The target was a phage gp6-like head-tail connector protein from Lactobacillaceae. Its site was a helical surface bordered by loops, and the binder was a nanobody (VHH).

Target sequence: MAESLITDEMVAEFKAHMHITHSREDPYLRGLLETSAAAVMAITNDKALTDKRVVELVYQRARYAYNDQLEWFDANFQSMLMNLAIENYEGVPDQDNE

Starting nanobody: QVKLQQSGGGLVQPGGSLRLSCAASESISGINLRGWYRQAPGNQRELVATILDEDLELYADSVKGRFTISRDNAKNTVYLQMNNLEPGDTAVYYCNLVMITLSGRRSNYWGQGTQVTVSS

Predicted starting complex, target first:
């Protein structure tokens, strides 16, 4: 069943980004990516993880989390996160009863 | 099925303050984003502030330094403290809850809205 936001290709891309060549931590890295994808998608209102800007933010959040520096992700990316959140609400049909 | 109940709002003079509240009908687990949006007549609903967990707060440029979003997880409530209000802040304010599962399933909930009017 393909119930994860995160594909094996994304784990491999993230590992390449991090210069990690072993597989010992793959379940842990997948968890960081899953948590980061859910967080970034919620913030930016992205639904599909096809926008490369959003995917890059997912990798960055996961990298900061891996290095125990997650508070620095928040500080460093606030403007980009907000800009994407605003962009993704433009032109969206109002189907939410509000 | 989560319900969001808003309170607060009203009429204030420029420079005044208001605090909006938004209580969820049940505790929210997992990745969730709470936020405030506003809509003036004739305009699209626009993002004001969001909070992810206790650490990540985002603000629109027009409200930075004046508005503060916060949450109290024990009460399932998010707040918007609005200081130094300007006539341009006049709008109906809506609270928002977004939940996304680790499999990507999204749920989106809105409060009923509350009017904030800044007028001398």
């Amino acid at each position: 069943m393909a119930e994860s936001l995160i594909t094996d290709e994304m784990v491999a891309e993230f590992k390449a980004h991090m210069h990690i060549t072993h597989s010992r931590e793959d379940p842990y890295l997948r968890g960081l990516l899953e948590t980061s994808a859910a967080a970034v998608m919620a913030i930016t209102n992205d639904k599909a993880l096809t926008d490369k800007r959003v995917v890059e933010l997912v990798y960055q959040r996961a990298r900061y989390a891996y290095n125990d520096q997650l508070e620095w992700f928040d500080a460093n990316f606030q403007s980009m996160l907000m800009n994407l959140a605003i962009e993704n609400y433009e032109g969206v049909p109002d189907q939410d009863n509000e | 099925q989560v319900k969001l109940q808003q309170s607060g709002g009203g009429l204030v003079q420029p420079g005044g303050s208001l605090r909006l509240s938004c209580a969820a009908s049940e505790s929210i687990s997992g990745i969730n984003l709470r936020g405030w949006y506003r809509q003036a007549p004739g305009n699209q609903r626009e993002l004001v502030a969001t909070i992810l967990d206790e650490d990540l707060e985002l603000y629109a440029d027009s409200v930075k330094g004046r508005f503060t979003i916060s949450r109290d997880n024990a009460k399932n409530t998010v707040y918007l403290q609005m200081n130094n209000l300007e006539p341009g802040d006049t709008a109906v304010y809506y609270c928002n809850l977004v939940m996304i599962t680790l499999s990507g399933r999204r749920s989106n909930y809105w409060g009923q809205g509350t009017q904030v009017t800044v007028s001398s």

Residues are numbered sequentially along each chain, not by an antibody scheme. All structures and effects on binding came from computation, and none was measured.

The site included one helical stretch with Ala38, Ala39, Met41, Ala42 and Ile43, another running from Asp74 to Ala85, a loop at Asn45 to Lys47, and both ends of the target chain. The starting nanobody covered the first stretch with aliphatic side chains from all three CDRs and reached the second through CDR2 and the framework.

The first design, E57T+S103G, had a far lower predicted affinity than the start. Binder Glu57 in CDR2 had hydrogen-bonded through its backbone to target Gln78, while Ser103 in CDR3 had only grazed target Glu3, Ser4 and Leu5. The variant could not be placed reliably on the target, and neither old contact explained so large a loss.

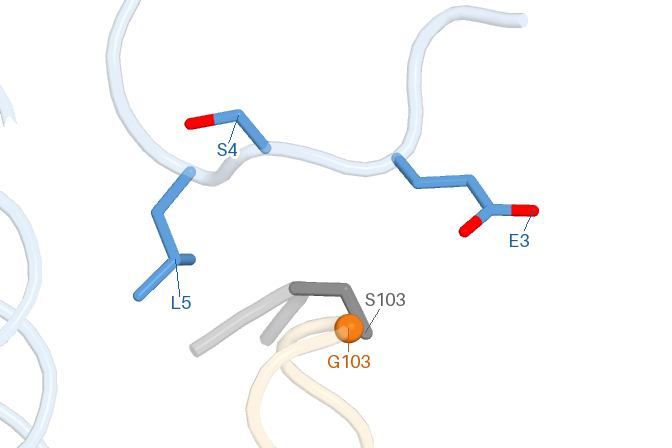
S103G near target Glu3, Ser4 and Leu5, overlaid on the earlier pose, with the old side chain in gray, the new residue in orange and target residues in blue. Only one of the repeated predictions is pictured each time, with dashes for its possible hydrogen bonds; some don't hold up in repeat predictions, and the text doesn't count them.

L102G was predicted to be severely damaging. Leu102 in CDR3 had rested against target Glu34, and without it no dependable binding geometry emerged. Glycine removes the side chain and loosens the backbone, either of which might have unsettled the loop.

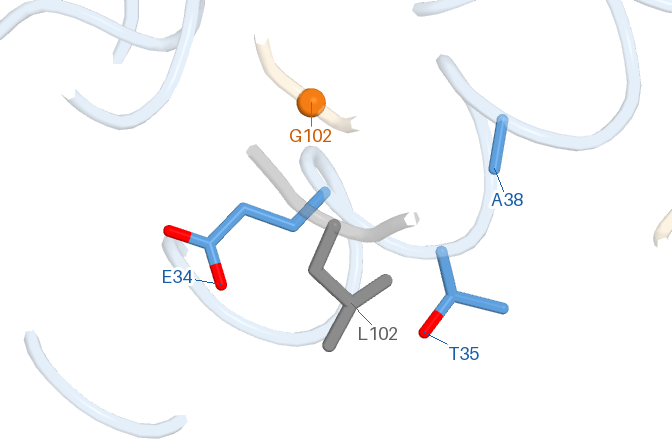
L102G beside target Glu34, Thr35 and Ala38.

For D55R+L56K, the predicted effect was strongly negative. In CDR2, Asp55 had lightly touched target Asp74, and Leu56 had packed against target Ile43 and Asp74. Positive charges might seem suited to a nearby aspartate, but the modelled complex became uncertain. Putting lysine against the nonpolar Ile43 was one plausible cost, though the edits were not separated.

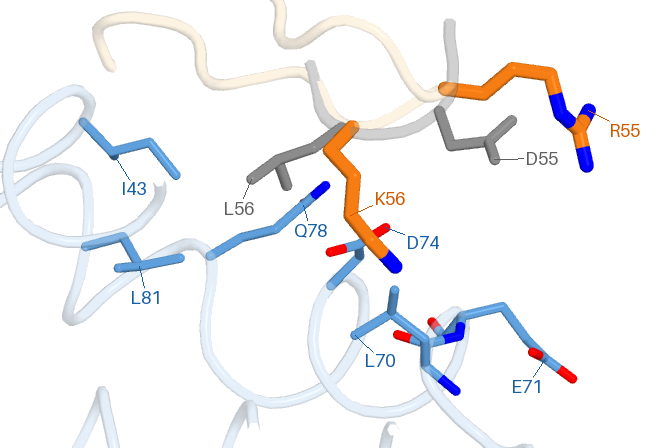
D55R+L56K overlaid on the earlier pose, with target Ile43, Asp74 and Gln78 among the residues drawn.

Predicted affinity was also much lower with L102W, so the start remained the incumbent. The binder leucine's contact with target Glu34 gave way to no trustworthy arrangement. With both glycine and tryptophan faring badly, this position appeared sensitive to side-chain size or shape.

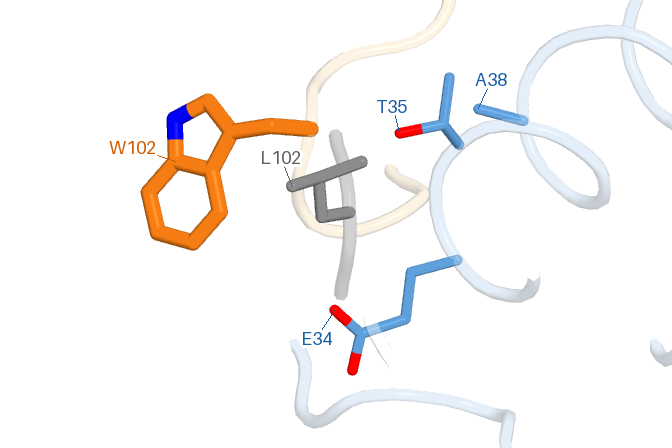
L102W next to target Glu34, Thr35 and Ala38.

I100V+S103R was predicted to be advantageous and became the incumbent. In CDR3, Ile100 had packed against target Ala38, Met41 and Ala42, and the shorter valine kept both alanine contacts. Binder Arg103 lay against target Ala2, where serine had only skimmed the N-terminal segment. Either arginine's longer reach or an easier fit of valine against the helix could have produced the gain.

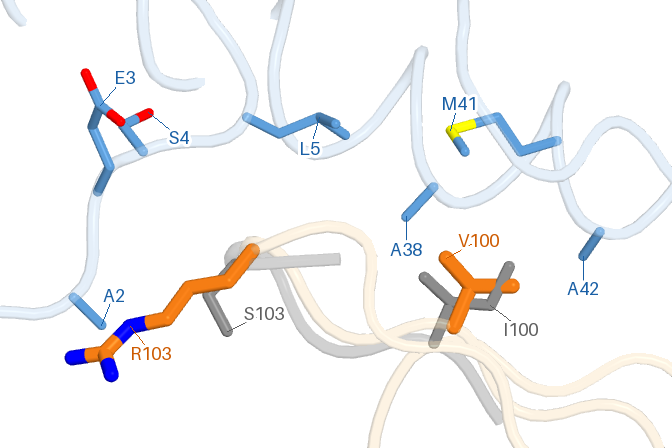
I100V+S103R with target Ala2 to Leu5, Ala38, Met41 and Ala42.

Built on that design, E57A+R103N+G104D had a strongly negative predicted effect. It replaced the binder arginine that met target Ala2, along with Glu57, which had brushed target Gln78, and Gly104, which had brushed target Leu5 and Met41. The new contacts could not be established. An aspartate beside those two nonpolar residues may have been unfavorable, but any of the edits could have contributed.

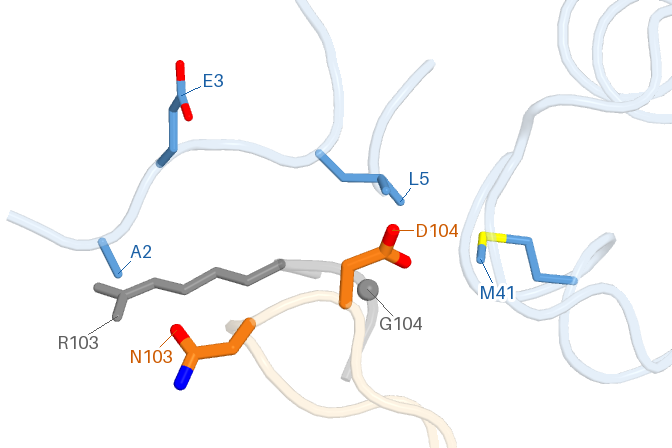
R103N and G104D overlaid on the earlier pose, near target Ala2, Glu3, Leu5 and Met41.

R106N left predicted affinity far lower. Arg106 in CDR3 had both hydrogen-bonded to and packed against target Asn45, and the variant had no well-defined position on the target. Asparagine can also form hydrogen bonds, so the loss suggested that arginine's length or charge mattered.

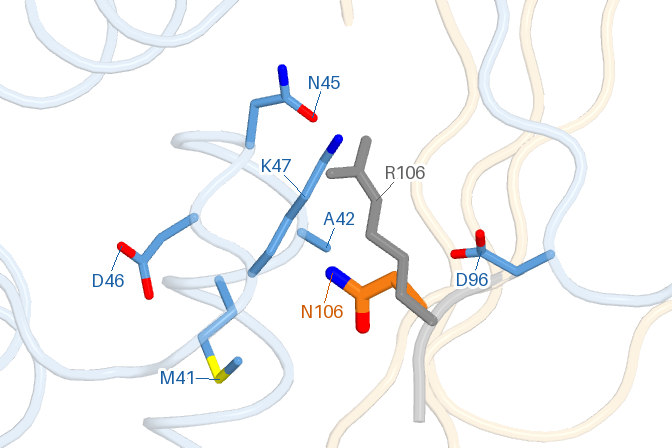
R106N overlaid on the earlier pose, with target residues including Asn45, Asp46 and Lys47.

G104W was predicted to be highly damaging. Binder Gly104 had sat just within reach of target Leu5 and Met41. A large ring might have been expected to pack there, yet no reliable complex resulted. The gap may have been too narrow, or the loop may have depended on glycine's backbone freedom.

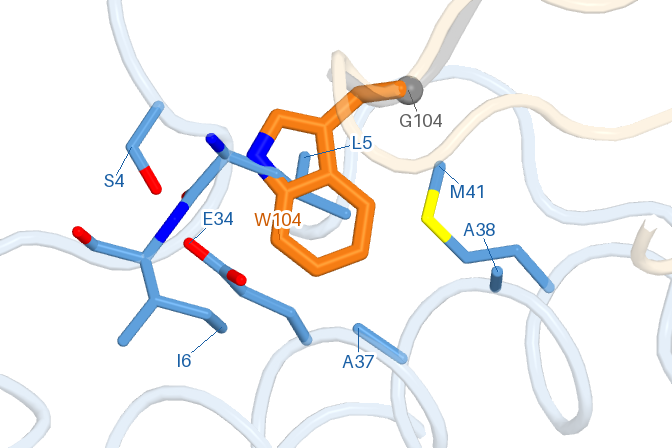
G104W overlaid on the earlier pose, among target residues including Leu5, Ala37 and Met41.

With L102M+N108H, predicted affinity was again much lower. Binder Leu102 had leaned on target Glu34, while Asn108 in CDR3 had made only glancing contact with target Asp94 and Gln95. The variant's placement was too uncertain to show whether the flexible methionine or the bulkier histidine was responsible.

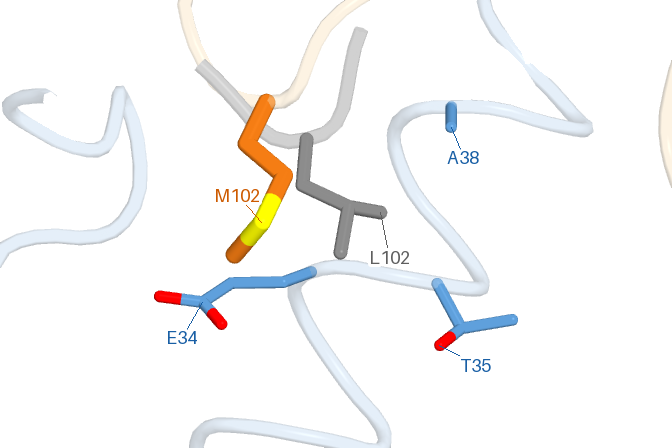
L102M beside target Glu34, Thr35 and Ala38.

The predicted effect of L102F+Y109S was sharply negative. Two packing residues changed together, binder Leu102 against target Glu34 and binder Tyr109 against target Asn97, and no convincing pose remained. The result echoed that of tryptophan at 102, although losing the tyrosine ring could equally have accounted for it.

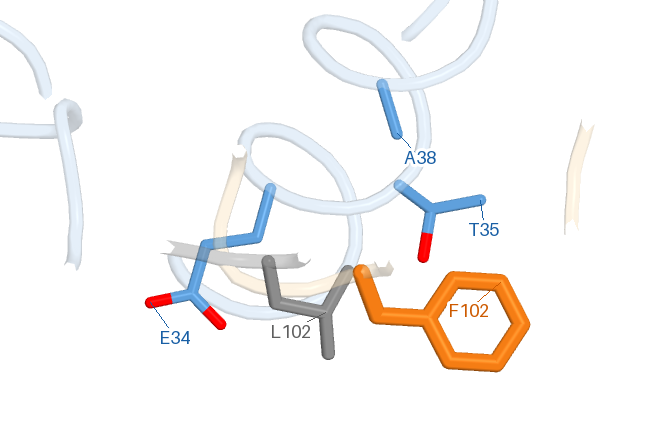
L102F with target Glu34, Thr35 and Ala38.

R106G+N108D was predicted to be very damaging. Glycine removed the binder side chain that had engaged target Asn45, and Asp108 introduced a negative charge where asparagine had grazed target Asp94 and Gln95. Repulsion from the target's acidic tail may have compounded the loss of arginine, but there was no dependable structure to confirm it.

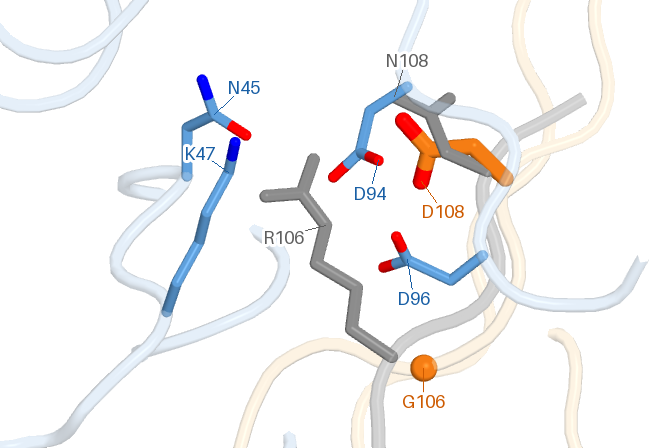
R106G+N108D overlaid on the earlier pose, near target Asn45, Lys47, Asp94 and Asp96.

L33T gave a higher predicted affinity and was carried forward with I100V+S103R. In CDR1, threonine packed against target Ala42 and Ile43, as leucine had. The gains appeared elsewhere: binder Ile31 met target Thr35, and binder Leu58 met target Leu81 and Met82. A shorter side chain at the center probably allowed its neighbors to settle closer to both helices.

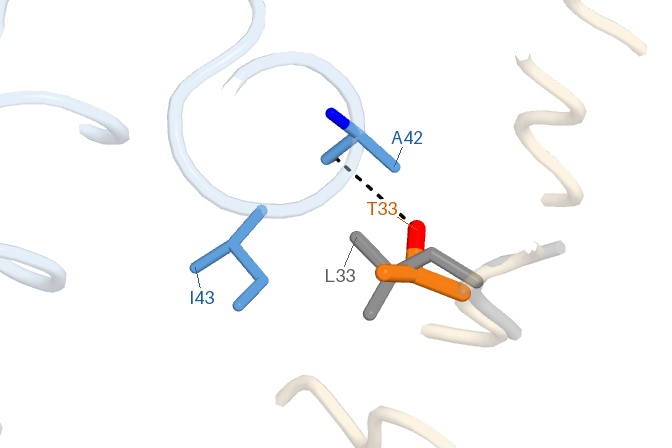
L33T against target Ala42 and Ile43.

For L52A+E54S+L102V, the predicted effect was positive, and all three edits entered the incumbent. In CDR2, Ala52 retained leucine's contact with target Ile43, and Ser54 hydrogen-bonded to target Asp74, whereas Glu54 had had no consistent partner. Binder Leu102 had by then been packing against target Thr35, and valine only skimmed that area. Framework Leu47 gained contact with target Ala85, while binder Thr33 lost target Ile43 and binder Leu58 lost target Leu81. Exchanging an acid for a hydroxyl near an aspartate was an attractive explanation, but no design isolated it. The result did show that close packing at 102 was dispensable in this setting.

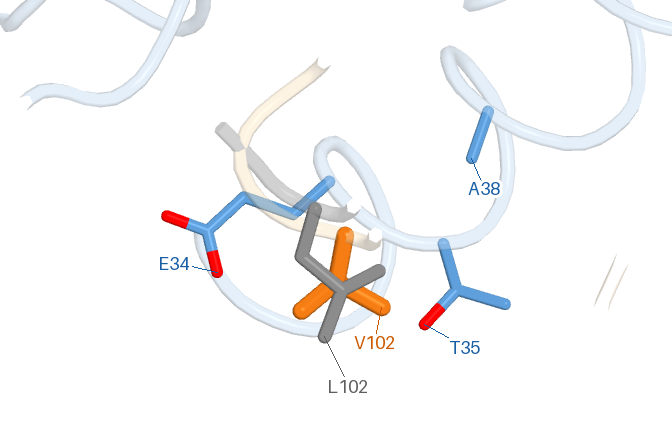
L102V near target Glu34, Thr35 and Ala38.

V98N+R106N had a lower predicted affinity than the new incumbent. Val98 in CDR3 had packed against target Ala42, which the polar asparagine scarcely reached. Binder Arg106 had hydrogen-bonded to target Asn45, formed a salt bridge with target Asp94 and lain against target Lys47 despite their like charges. Asn106 merely brushed target Asp46 and Lys47. Binder Val102 gained contact with target Glu34, but binder Leu58, Asn108 and Tyr109 lost packing against target Gln78, Asp96 and Asn97, respectively.

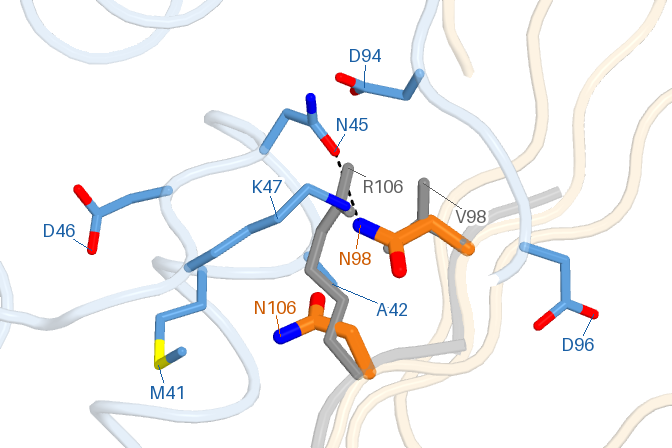
V98N+R106N with target residues including Ala42, Asn45, Lys47 and Asp94.

R106N alone, made on this incumbent, was predicted to be severely damaging. Arginine's contacts gave way to a hydrogen bond with the backbone of target Asp46. Binder Asn108 picked up a hydrogen bond to target Asn45 but lost its backbone pairing and packing with target Asp96, and binder Tyr109 came away from target Asn97. Arginine therefore seemed to help hold the target's tail against CDR3. The contacts did not explain why the loss had been milder alongside V98N.

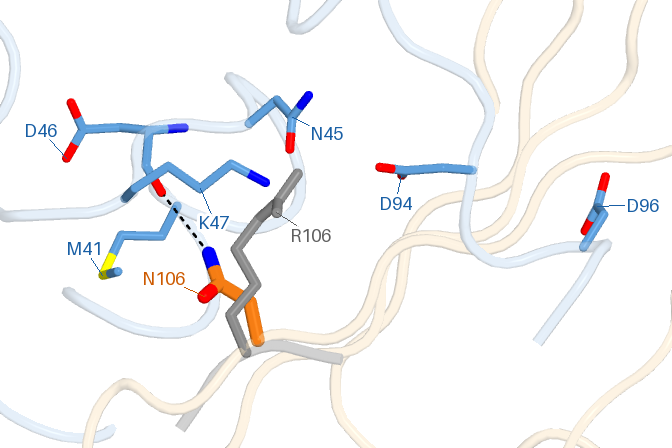
R106N among target Met41, Asn45, Asp46, Lys47, Asp94 and Asp96.

Predicted affinity was far lower for G104T+R106N+Y109K. Binder Thr104 packed against target Leu5 and Ala37, more contact than glycine had made. Binder Asn106, however, held only target Lys47 and the Asp46 backbone, and Lys109 hardly reached target Asp96, where tyrosine had covered both Asp96 and Asn97. Binder Asn108 again traded its backbone bond with target Asp96 for a bond to Asn45, and binder Leu56 lost target Ile43. The weakened hold on the tail probably outweighed any benefit from threonine.

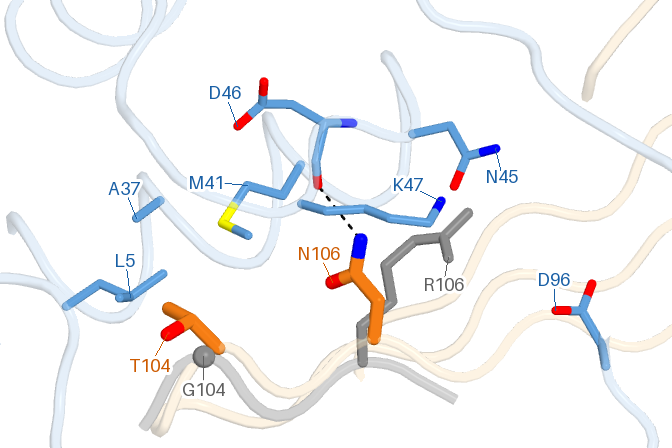
G104T and R106N with target residues including Leu5, Ala37, Asp46 and Lys47.

S54Y had a strongly negative predicted effect. The binder serine's hydrogen bond to target Asp74 disappeared, and tyrosine only grazed target Arg61 and Asp74. New packing of binder Thr33, Leu58 and Val102 against target Ile43, Leu81 and Glu34, respectively, did not compensate. Both side chains carry a hydroxyl, but tyrosine presumably held it too far from the backbone to make the same bond.

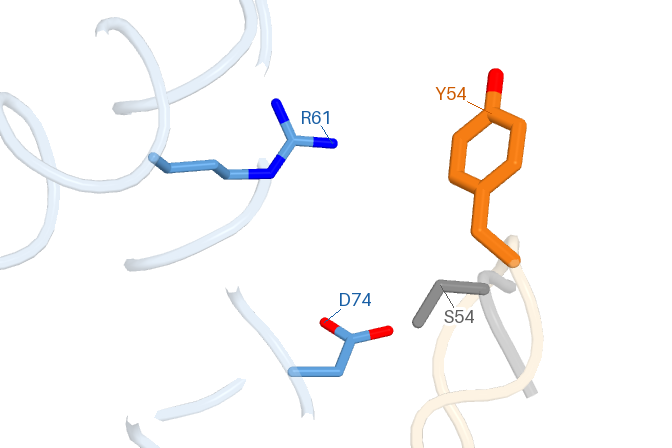
S54Y beside target Arg61 and Asp74.

The best design overall was L33T+L52A+E54S+I100V+L102V+S103R, with a confidently modelled interface and a far higher predicted affinity than the start.

Its sequence was: QVKLQQSGGGLVQPGGSLRLSCAASESISGINTRGWYRQAPGNQRELVATIADSDLELYADSVKGRFTISRDNAKNTVYLQMNNLEPGDTAVYYCNLVMVTVRGRRSNYWGQGTQVTVSS

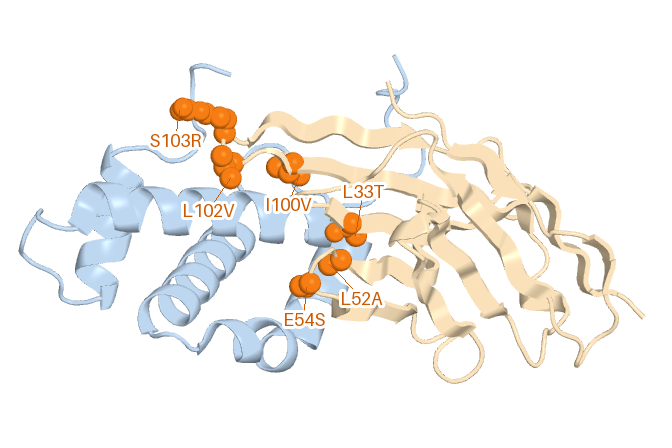
The whole final complex, with the target in pale blue, the binder in pale orange and side chains that differ from the start as orange spheres.

Against the target's alanine-rich helix, the predictions favored compact side chains. Binder Thr33, Ala52, Val98 and Val100, together with Ile31, covered the surface from target Thr35 to Ile43, and Thr33 also hydrogen-bonded to the backbone of target Ala42. Of the retained edits, only L33T was shown to help on its own. Binder Leu47, Leu56 and Leu58 supplied nonpolar packing along the second helical stretch, while a small hydrogen-bond donor at 54 suited target Asp74. At the edges, binder Arg103 paired its backbone with that of target Leu5, and Arg106 linked target Asn45 to Asp94. Binder Asn108 and the aromatic Tyr37, Tyr109 and Trp110 held the target's C-terminal tail.

The predictions argued most clearly against replacing binder Arg106 with a short neutral residue, placing a large aromatic ring at 54, 102 or 104, or putting glycine at 102, where leucine or valine served. New charges at 55, 56, 104, 108 and 109 appeared only in combinations predicted to be damaging, so those warnings were less specific. Overall, the predictions favored a close, low-profile fit over the helices, a serine facing Asp74 and a long, positive side chain reaching toward the acidic tail.